# Design review: a minibinder against Darcynin 1

The starting design is a 64-residue helical minibinder that rests its first and third helices against the bacterial protein Darcynin 1. All structures and changes in binding described here come from computation, not measurement.

Target sequence: MNYAFFVHLRATTAWLQLPRERRNALTAEHLHPLLGPGAGLAMRYFDAEAFSASCSDVMLVETPDPRAWYFFMERLRDSPLIAHPYFDVVQIVPAIEGGFEAFERHKSPGKSGELA

Starting design: SEAEERAEFLDWVREFSAEHPDHPMRDNMLDVIEAADAGDEDGYWDAVTAWLAATAVFFVQNPR

Computed backbone of the complex, before any changes:
Amino acid sequence: MNYAFFVHLRATTAWLQLPRERRNALTAEHLHPLLGPGAGLAMRYFDAEAFSASCSDVMLVETPDPRAWYFFMERLRDSPLIAHPYFDVVQIVPAIEGGFEAFERHKSPGKSGELA
Amino acid sequence: SEAEERAEFLDWVREFSAEHPDHPMRDNMLDVIEAADAGDEDGYWDAVTAWLAATAVFFVQNPR
């Protein structure tokens, strides 16, 4: 089963006042090491500032491994990115890819009568 | 193998929940163990899903 976590972040004033090279250095030091080979997860990052009043960014984390999600967030919470704070965690929306259709096949494989 | 990976995950859940008796999501972890021990596949995935949903609430409500 593949879990997805849509992490809604809001950049703080402290982050917004940093020059680009400082933002890049903090990301390289505190985020990128959490995403290397063996982390057991994938991450995508989206600028949401133009579309949302409540968050500036959405971070999508995908993994089949509950431990990978838990450790990633524990380590991220301890980093300056969250703890300084440079970002507030506004909301996390957990999701399952194709969850309703996967659930129907698992619970009731013959529900439609024609499904193999 | 996938069976060995689940067994390692469950060993971790047992050890972690025992070492952290006051963990706010300990009951979620115990529910995972109980469903796995019962051979309840649907209950296992329901319990894992509930635990992950609880982590989402916890990480928002408890910033560092």

Binder helix 3 supplies most of the interface. Its Leu52, Ala56 and Val60 lie against the target's strands, while its Phe59 meets the target helix running from Trp69 to Arg77. Binder helix 1 lays Phe9, Trp12 and Phe16 across target Pro66, Arg67, Tyr70 and Phe71. Each step mutates the parent, meaning the best design so far.

## 1. Asp42Asn and Thr55Asn

In binder helix 3, Asp42 hydrogen-bonds to target His106, and Thr55 to target Trp69. Changing both to asparagine is expected to reduce affinity, so the parent stays. The variant cannot be placed reliably on the target. Asparagine may lack the charge or geometry these bonds need, though either mutation could be responsible.

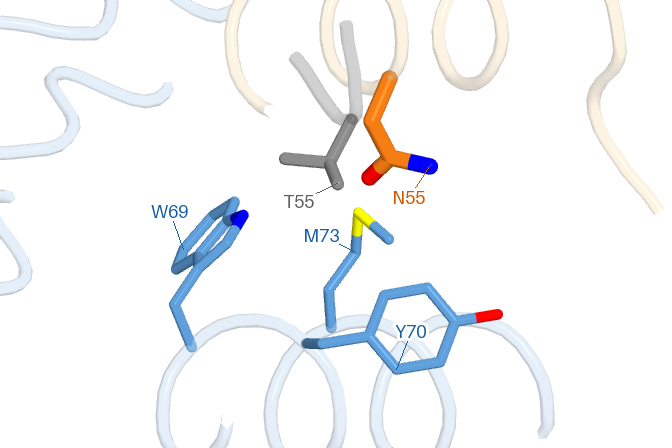
Binder Thr55Asn beside target Trp69, Tyr70 and Met73, with the old side chain gray, the new one orange and target residues blue. These views use one predicted model apiece and draw its polar contacts as dashes; the text follows the consensus of the predictions, so the two can differ.

## 2. Phe9Glu

Glutamate replaces binder Phe9, which leans against target Pro66 and Arg67. The mutation is predicted to be harmful and is dropped. No dependable binding geometry emerges, but a possible charge pair with Arg67 seems a poor substitute for a ring covering proline.

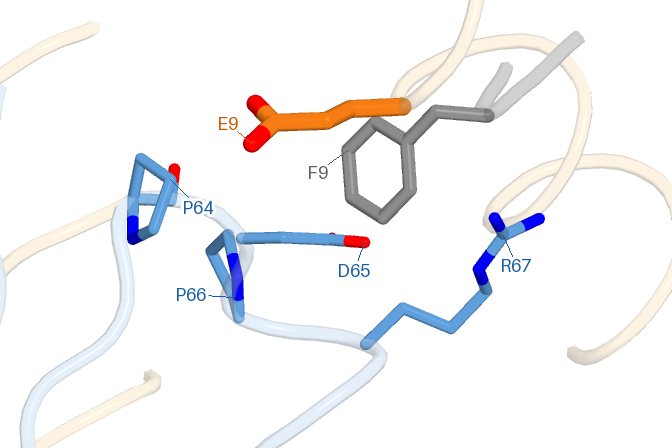
Binder Phe9Glu near target Pro66 and Arg67.

## 3. Trp12Ser

Binder Trp12, lying against target Arg67 and Phe71, becomes serine. The modelled interface deteriorates, and tryptophan stays. The new contacts are uncertain, although serine is presumably too small to cover the arginine's flank and the neighboring aromatic ring.

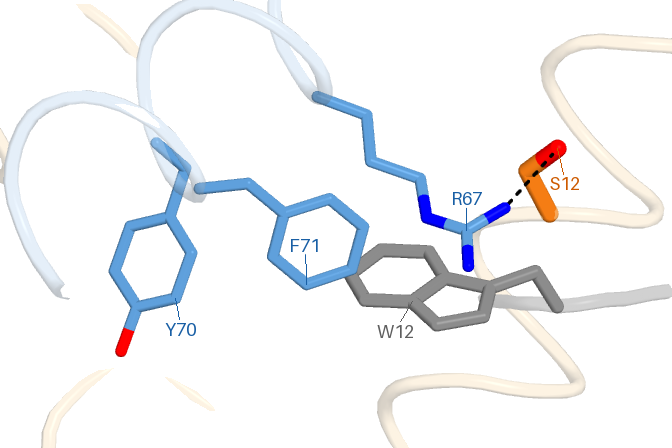
Binder Trp12Ser with target Arg67, Tyr70 and Phe71.

## 4. Val48Glu and Phe59Val

Glutamate replaces binder Val48, which touches target Tyr3 and Pro66, and valine replaces binder Phe59, which sits among target Trp69, Tyr70, Met73, Glu74, Arg77 and Ile92. The pair is expected to hurt and is discarded. With no trustworthy placement, both a charge on a nonpolar patch and an underfilled pocket remain plausible causes.

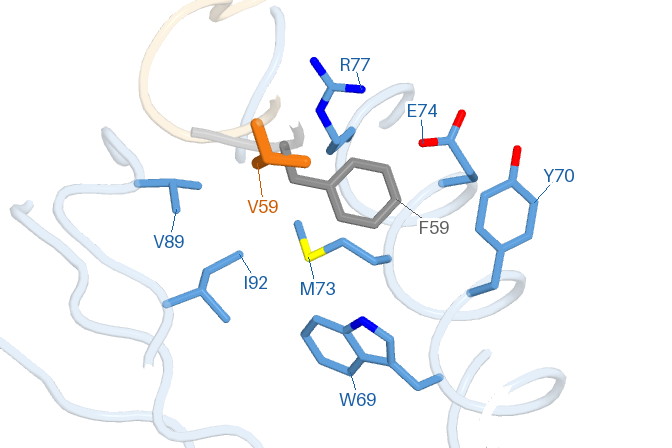
Binder Phe59Val among target Tyr70, Met73, Arg77 and Ile92.

## 5. Leu52Lys

Binder Leu52, nestled against target Tyr3, Phe5 and Pro66, becomes lysine. Predicted affinity falls, so leucine is retained. How the variant sits is unclear, but burying a charge in this hydrophobic patch would probably be costly.

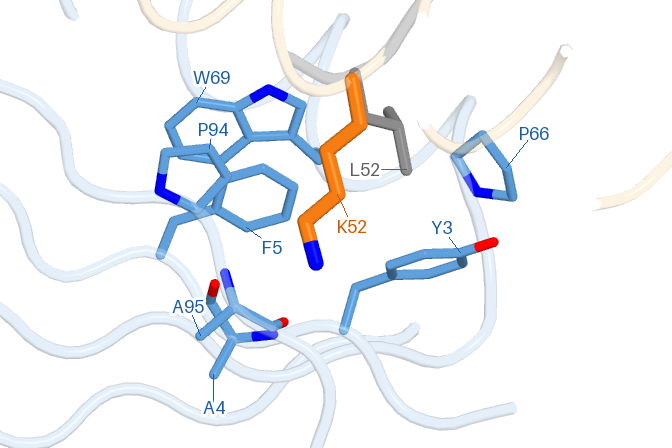
Binder Leu52Lys, overlaid on the parent's pose, near target Tyr3, Phe5 and Pro66.

## 6. Phe9Asn and Val48Leu

Binder Phe9 and Val48, which both contact target Pro66, become asparagine and leucine. Together they are predicted to be harmful, and neither is kept. The binding geometry is unresolved. Loss of the ring would fit step 2, though the larger leucine could also crowd the interface.

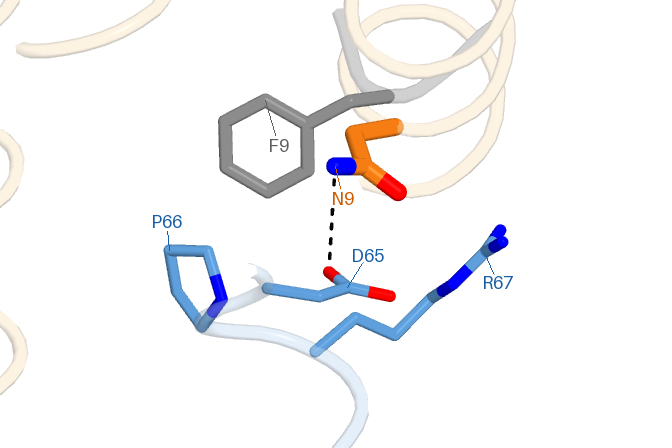
Binder Phe9Asn beside target Asp65, Pro66 and Arg67.

## 7. Arg64Glu

The binder's terminal Arg64 forms salt bridges with target Glu74 and Asp78 while lying close to the like-charged Arg77. Reversing its charge is expected to reduce affinity, and the parent stands. The variant has no reliable placement, but repulsion from the acidic target residues is a reasonable explanation.

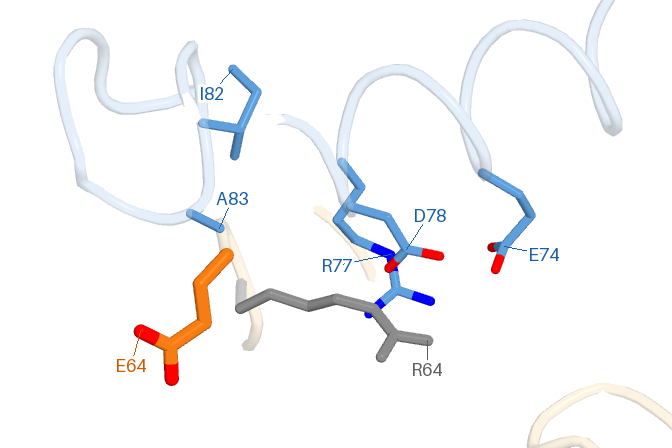
Binder Arg64Glu with target Glu74, Arg77 and Asp78.

## 8. Phe9Tyr and Arg64Trp

Binder Phe9, on target Pro66 and Arg67, gains a hydroxyl, while the salt-bridging binder Arg64 becomes tryptophan. The modelled interface improves, and this variant becomes the parent.

Tyr9 still covers Pro66, whereas Trp64 finds no lasting partner. Elsewhere, binder Glu8 gains a salt bridge to target Arg67, and binder Asp42, Val48 and Phe59 lose touch with target His106, Tyr3 and Trp69, respectively. A better-seated helix 1 may explain the gain, but neither mutation is tested alone.

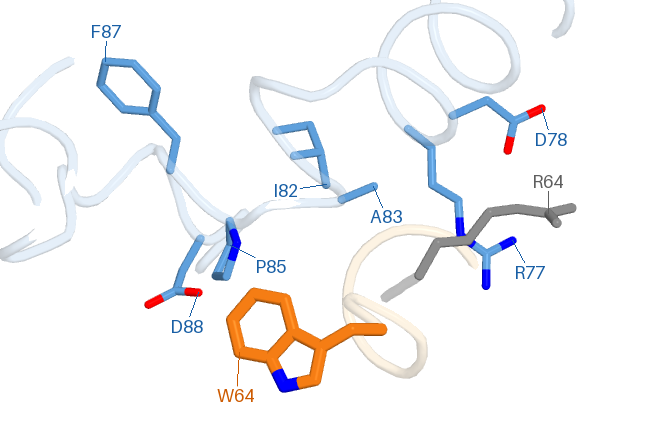
Binder Arg64Trp near target Arg77, Asp78 and Ala83.

## 9. Glu8Asp and Ala56Gly

This step shortens binder Glu8, the partner of target Arg67, and removes the methyl of binder Ala56 from target Ile92 and Pro94. The combination is predicted to be harmless but offers no advantage, so the parent stays. Asp8 only grazes Arg67, and Gly56 hardly reaches Ile92. These thinner contacts do not explain the unchanged outcome.

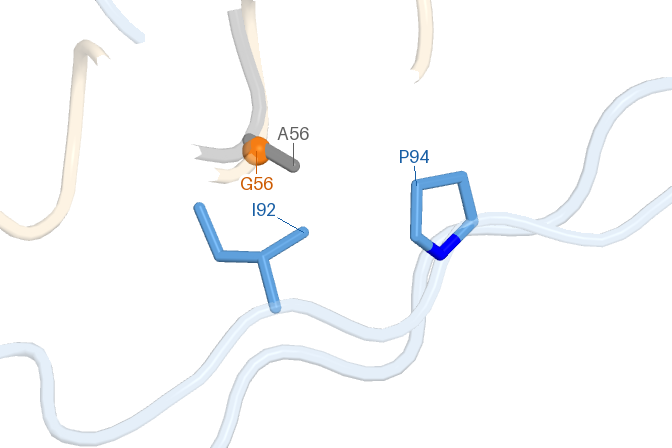
Binder Ala56Gly opposite target Ile92 and Pro94.

## 10. Tyr9Met and Trp12Tyr

Methionine replaces binder Tyr9 on target Pro66, and tyrosine replaces binder Trp12, which in this parent spans target Arg67, Tyr70 and Phe71. Expected affinity drops sharply, and both mutations are rejected. The resulting arrangement is uncertain, but as in steps 2 and 3, giving up aromatic surface on helix 1 appears costly.

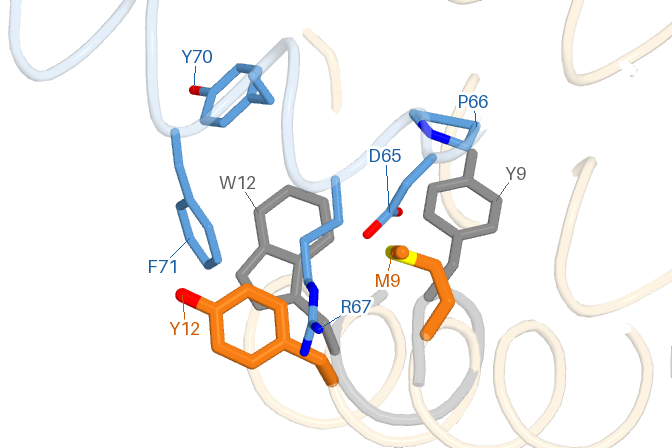
Binder Tyr9Met and Trp12Tyr, overlaid on the parent's pose, with target Pro66, Arg67, Tyr70 and Phe71.

## 11. Tyr9Phe and Phe59Trp

Binder Tyr9, on target Pro66, reverts to phenylalanine, while binder Phe59 grows to tryptophan amid target Tyr70, Met73, Glu74 and Arg77. This is predicted to be very harmful and is not carried forward. No convincing complex emerges. Since the starting design accommodates Phe9, an oversized ring at position 59 is the likelier cause, although the reversion may contribute.

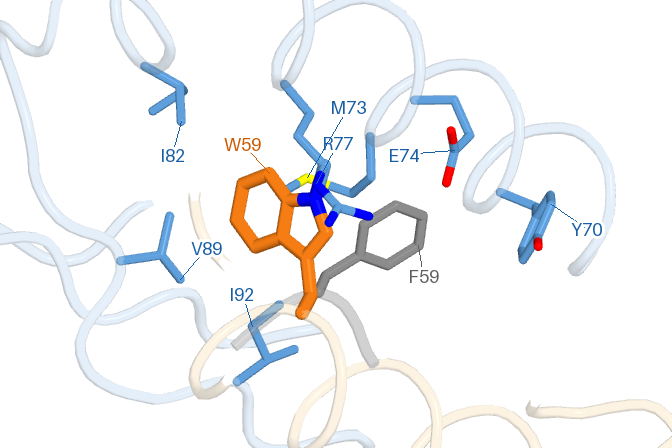
Binder Phe59Trp among target Tyr70, Met73, Glu74 and Arg77.

## 12. Trp45Asn and Trp64Arg

Binder Trp45, in helix 3 against target Met1, Phe103 and His106, becomes asparagine, and the unengaged binder Trp64 returns to arginine. The pair is expected to enhance affinity greatly, giving a new parent.

Asn45 has no persistent target contact. Arg64 pairs with target Asp78 and touches Ala83 and the like-charged Arg77, while binder Val48 and Leu52 gain packing against target Pro66 and Trp69, respectively. Removing bulk may let helix 3 settle, and the restored salt bridge may add to that, but their shares cannot be separated.

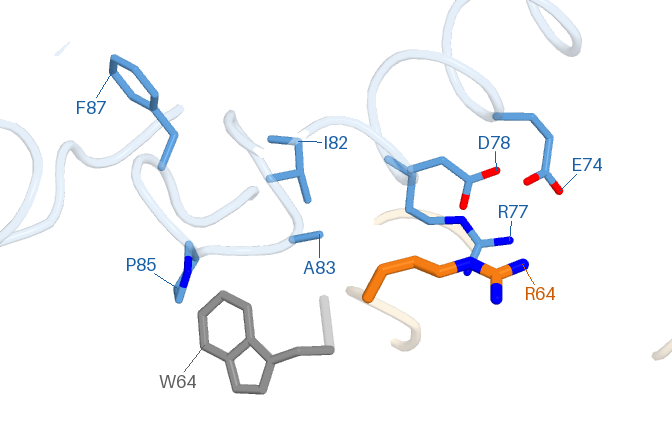
Binder Trp64Arg beside target Arg77, Asp78 and Ala83.

## 13. Trp12Met and Val60Trp

Methionine takes the place of binder Trp12 over target Arg67, Tyr70 and Phe71, and tryptophan replaces binder Val60 on target strand residues Val90, Gln91 and Ile92. The modelled interface deteriorates severely, leaving the parent in place. The new contacts cannot be trusted. Lost aromatic coverage, crowding against the strand or both could be responsible.

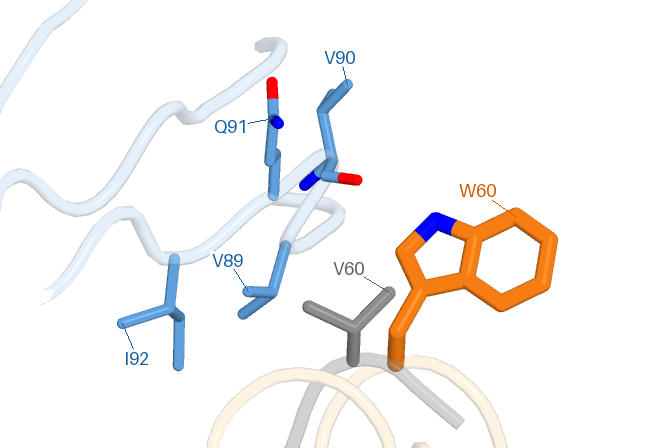
Binder Val60Trp against target Val90, Gln91 and Ile92.

## 14. Phe59Val

Binder Phe59, contacting target Tyr70, Met73, Glu74 and Arg77, now becomes valine on its own. The mutation is expected to hurt and is dropped.

Val59 touches target Met73, Arg77 and Ile92 but misses Tyr70 and Glu74. Binder Leu52 and Thr55 lose their interactions with target Trp69, and binder Phe58 leaves Arg77. Despite some new packing by binder Val48 and Thr55, the ring seems needed to fill its site and position its neighbors.

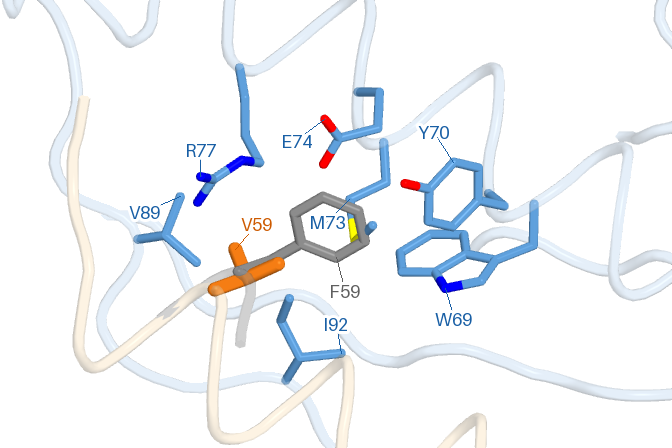
Binder Phe59Val with target Trp69, Tyr70, Met73, Glu74 and Arg77.

## 15. Glu8Gly and Leu52Phe

Binder Glu8, salt-bridged to target Arg67, becomes glycine, and binder Leu52, against target Tyr3, Phe5, Pro66 and Trp69, becomes phenylalanine. A large loss of affinity is predicted, so neither is kept.

Gly8 offers Arg67 only a backbone hydrogen bond. Phe52 keeps leucine's partners, but binder Val48 comes away from Pro66. The ring may wedge the surfaces apart, while glycine removes a charge pair and may destabilize helix 1.

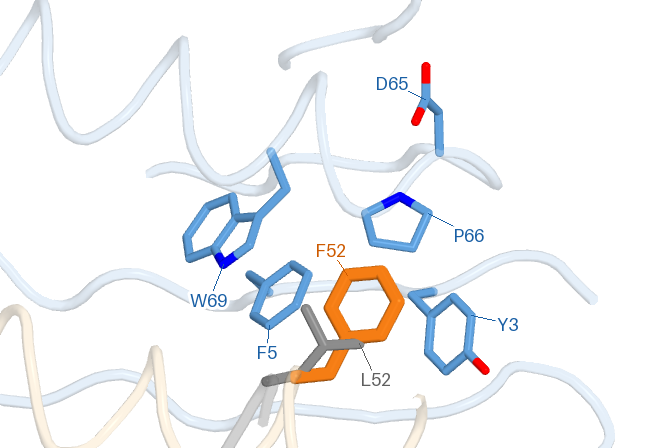
Binder Leu52Phe among target Tyr3, Phe5, Pro66 and Trp69.

## 16. Glu2Met and Ala56Leu

Methionine replaces binder Glu2, a helix 1 residue without a stable target partner, and leucine replaces binder Ala56 against target Ile92 and Pro94. The pair is expected to hurt badly and is discarded. The variant's placement is doubtful. Position 56 accepts glycine in step 9, so it may be a tight spot that excludes leucine, though an effect of Met2 remains possible.

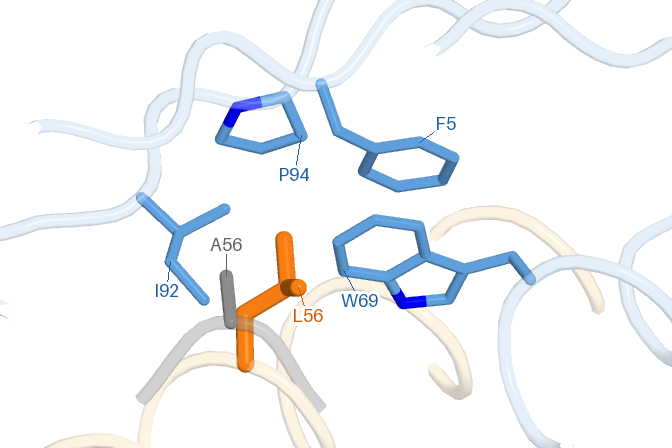
Binder Ala56Leu near target Phe5, Trp69, Ile92 and Pro94.

## 17. Glu5Ile

Binder Glu5 in helix 1, which just brushes target Pro64, becomes isoleucine. The mutation is predicted to be helpful and is kept. Ile5 lies against target loop residues Pro64 and Asp65, although binder Leu52 and Arg64 lose contact with target Trp69 and Ala83, respectively. The gain probably reflects added nonpolar packing, and perhaps removal of a negative charge near Asp65.

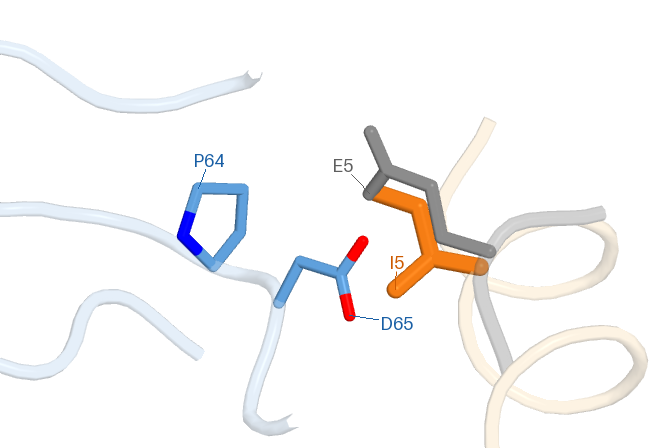
Binder Glu5Ile beside target Pro64 and Asp65.

## What the target wants from a binder

The best design overall comes from step 17. It differs from the start by Glu5Ile, Phe9Tyr and Trp45Asn, and is predicted to bind far better, with a confidently modelled interface.

Final design: SEAEIRAEYLDWVREFSAEHPDHPMRDNMLDVIEAADAGDEDGYNDAVTAWLAATAVFFVQNPR

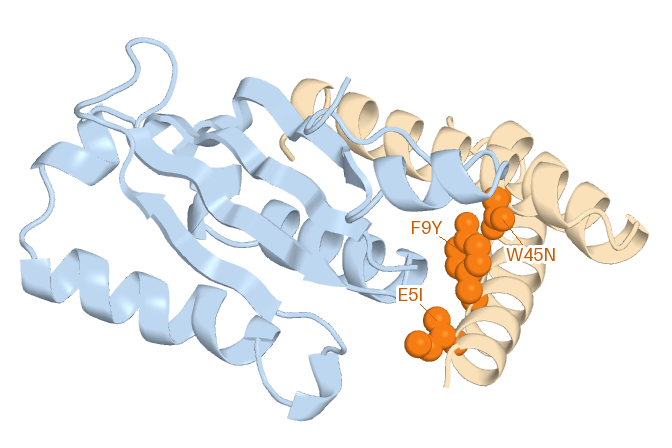
The final complex, with the target pale blue, the binder pale orange and side chains that differ from the start shown as orange spheres.

On binder helix 1, the predictions favor isoleucine at position 5 against the target's Pro64 loop, an aromatic ring at 9 over target Pro66, and tryptophan at 12 across target Arg67, Tyr70 and Phe71. Binder Glu8 adds a salt bridge to Arg67, though aspartate appears tolerated.

On binder helix 3, they favor closely sized nonpolar residues: leucine at 52, a small side chain at 56, phenylalanine at 59 and valine at 60, with Thr55 hydrogen-bonding to target Trp69. Binder position 45 appears not to need a large hydrophobe.

The predictions argue against glutamate at binder positions 9 and 64, serine at 12, lysine at 52 and valine at 59. Extra bulk at 52, 56, 59 or 60 also looks risky, although that evidence comes entirely from paired mutations.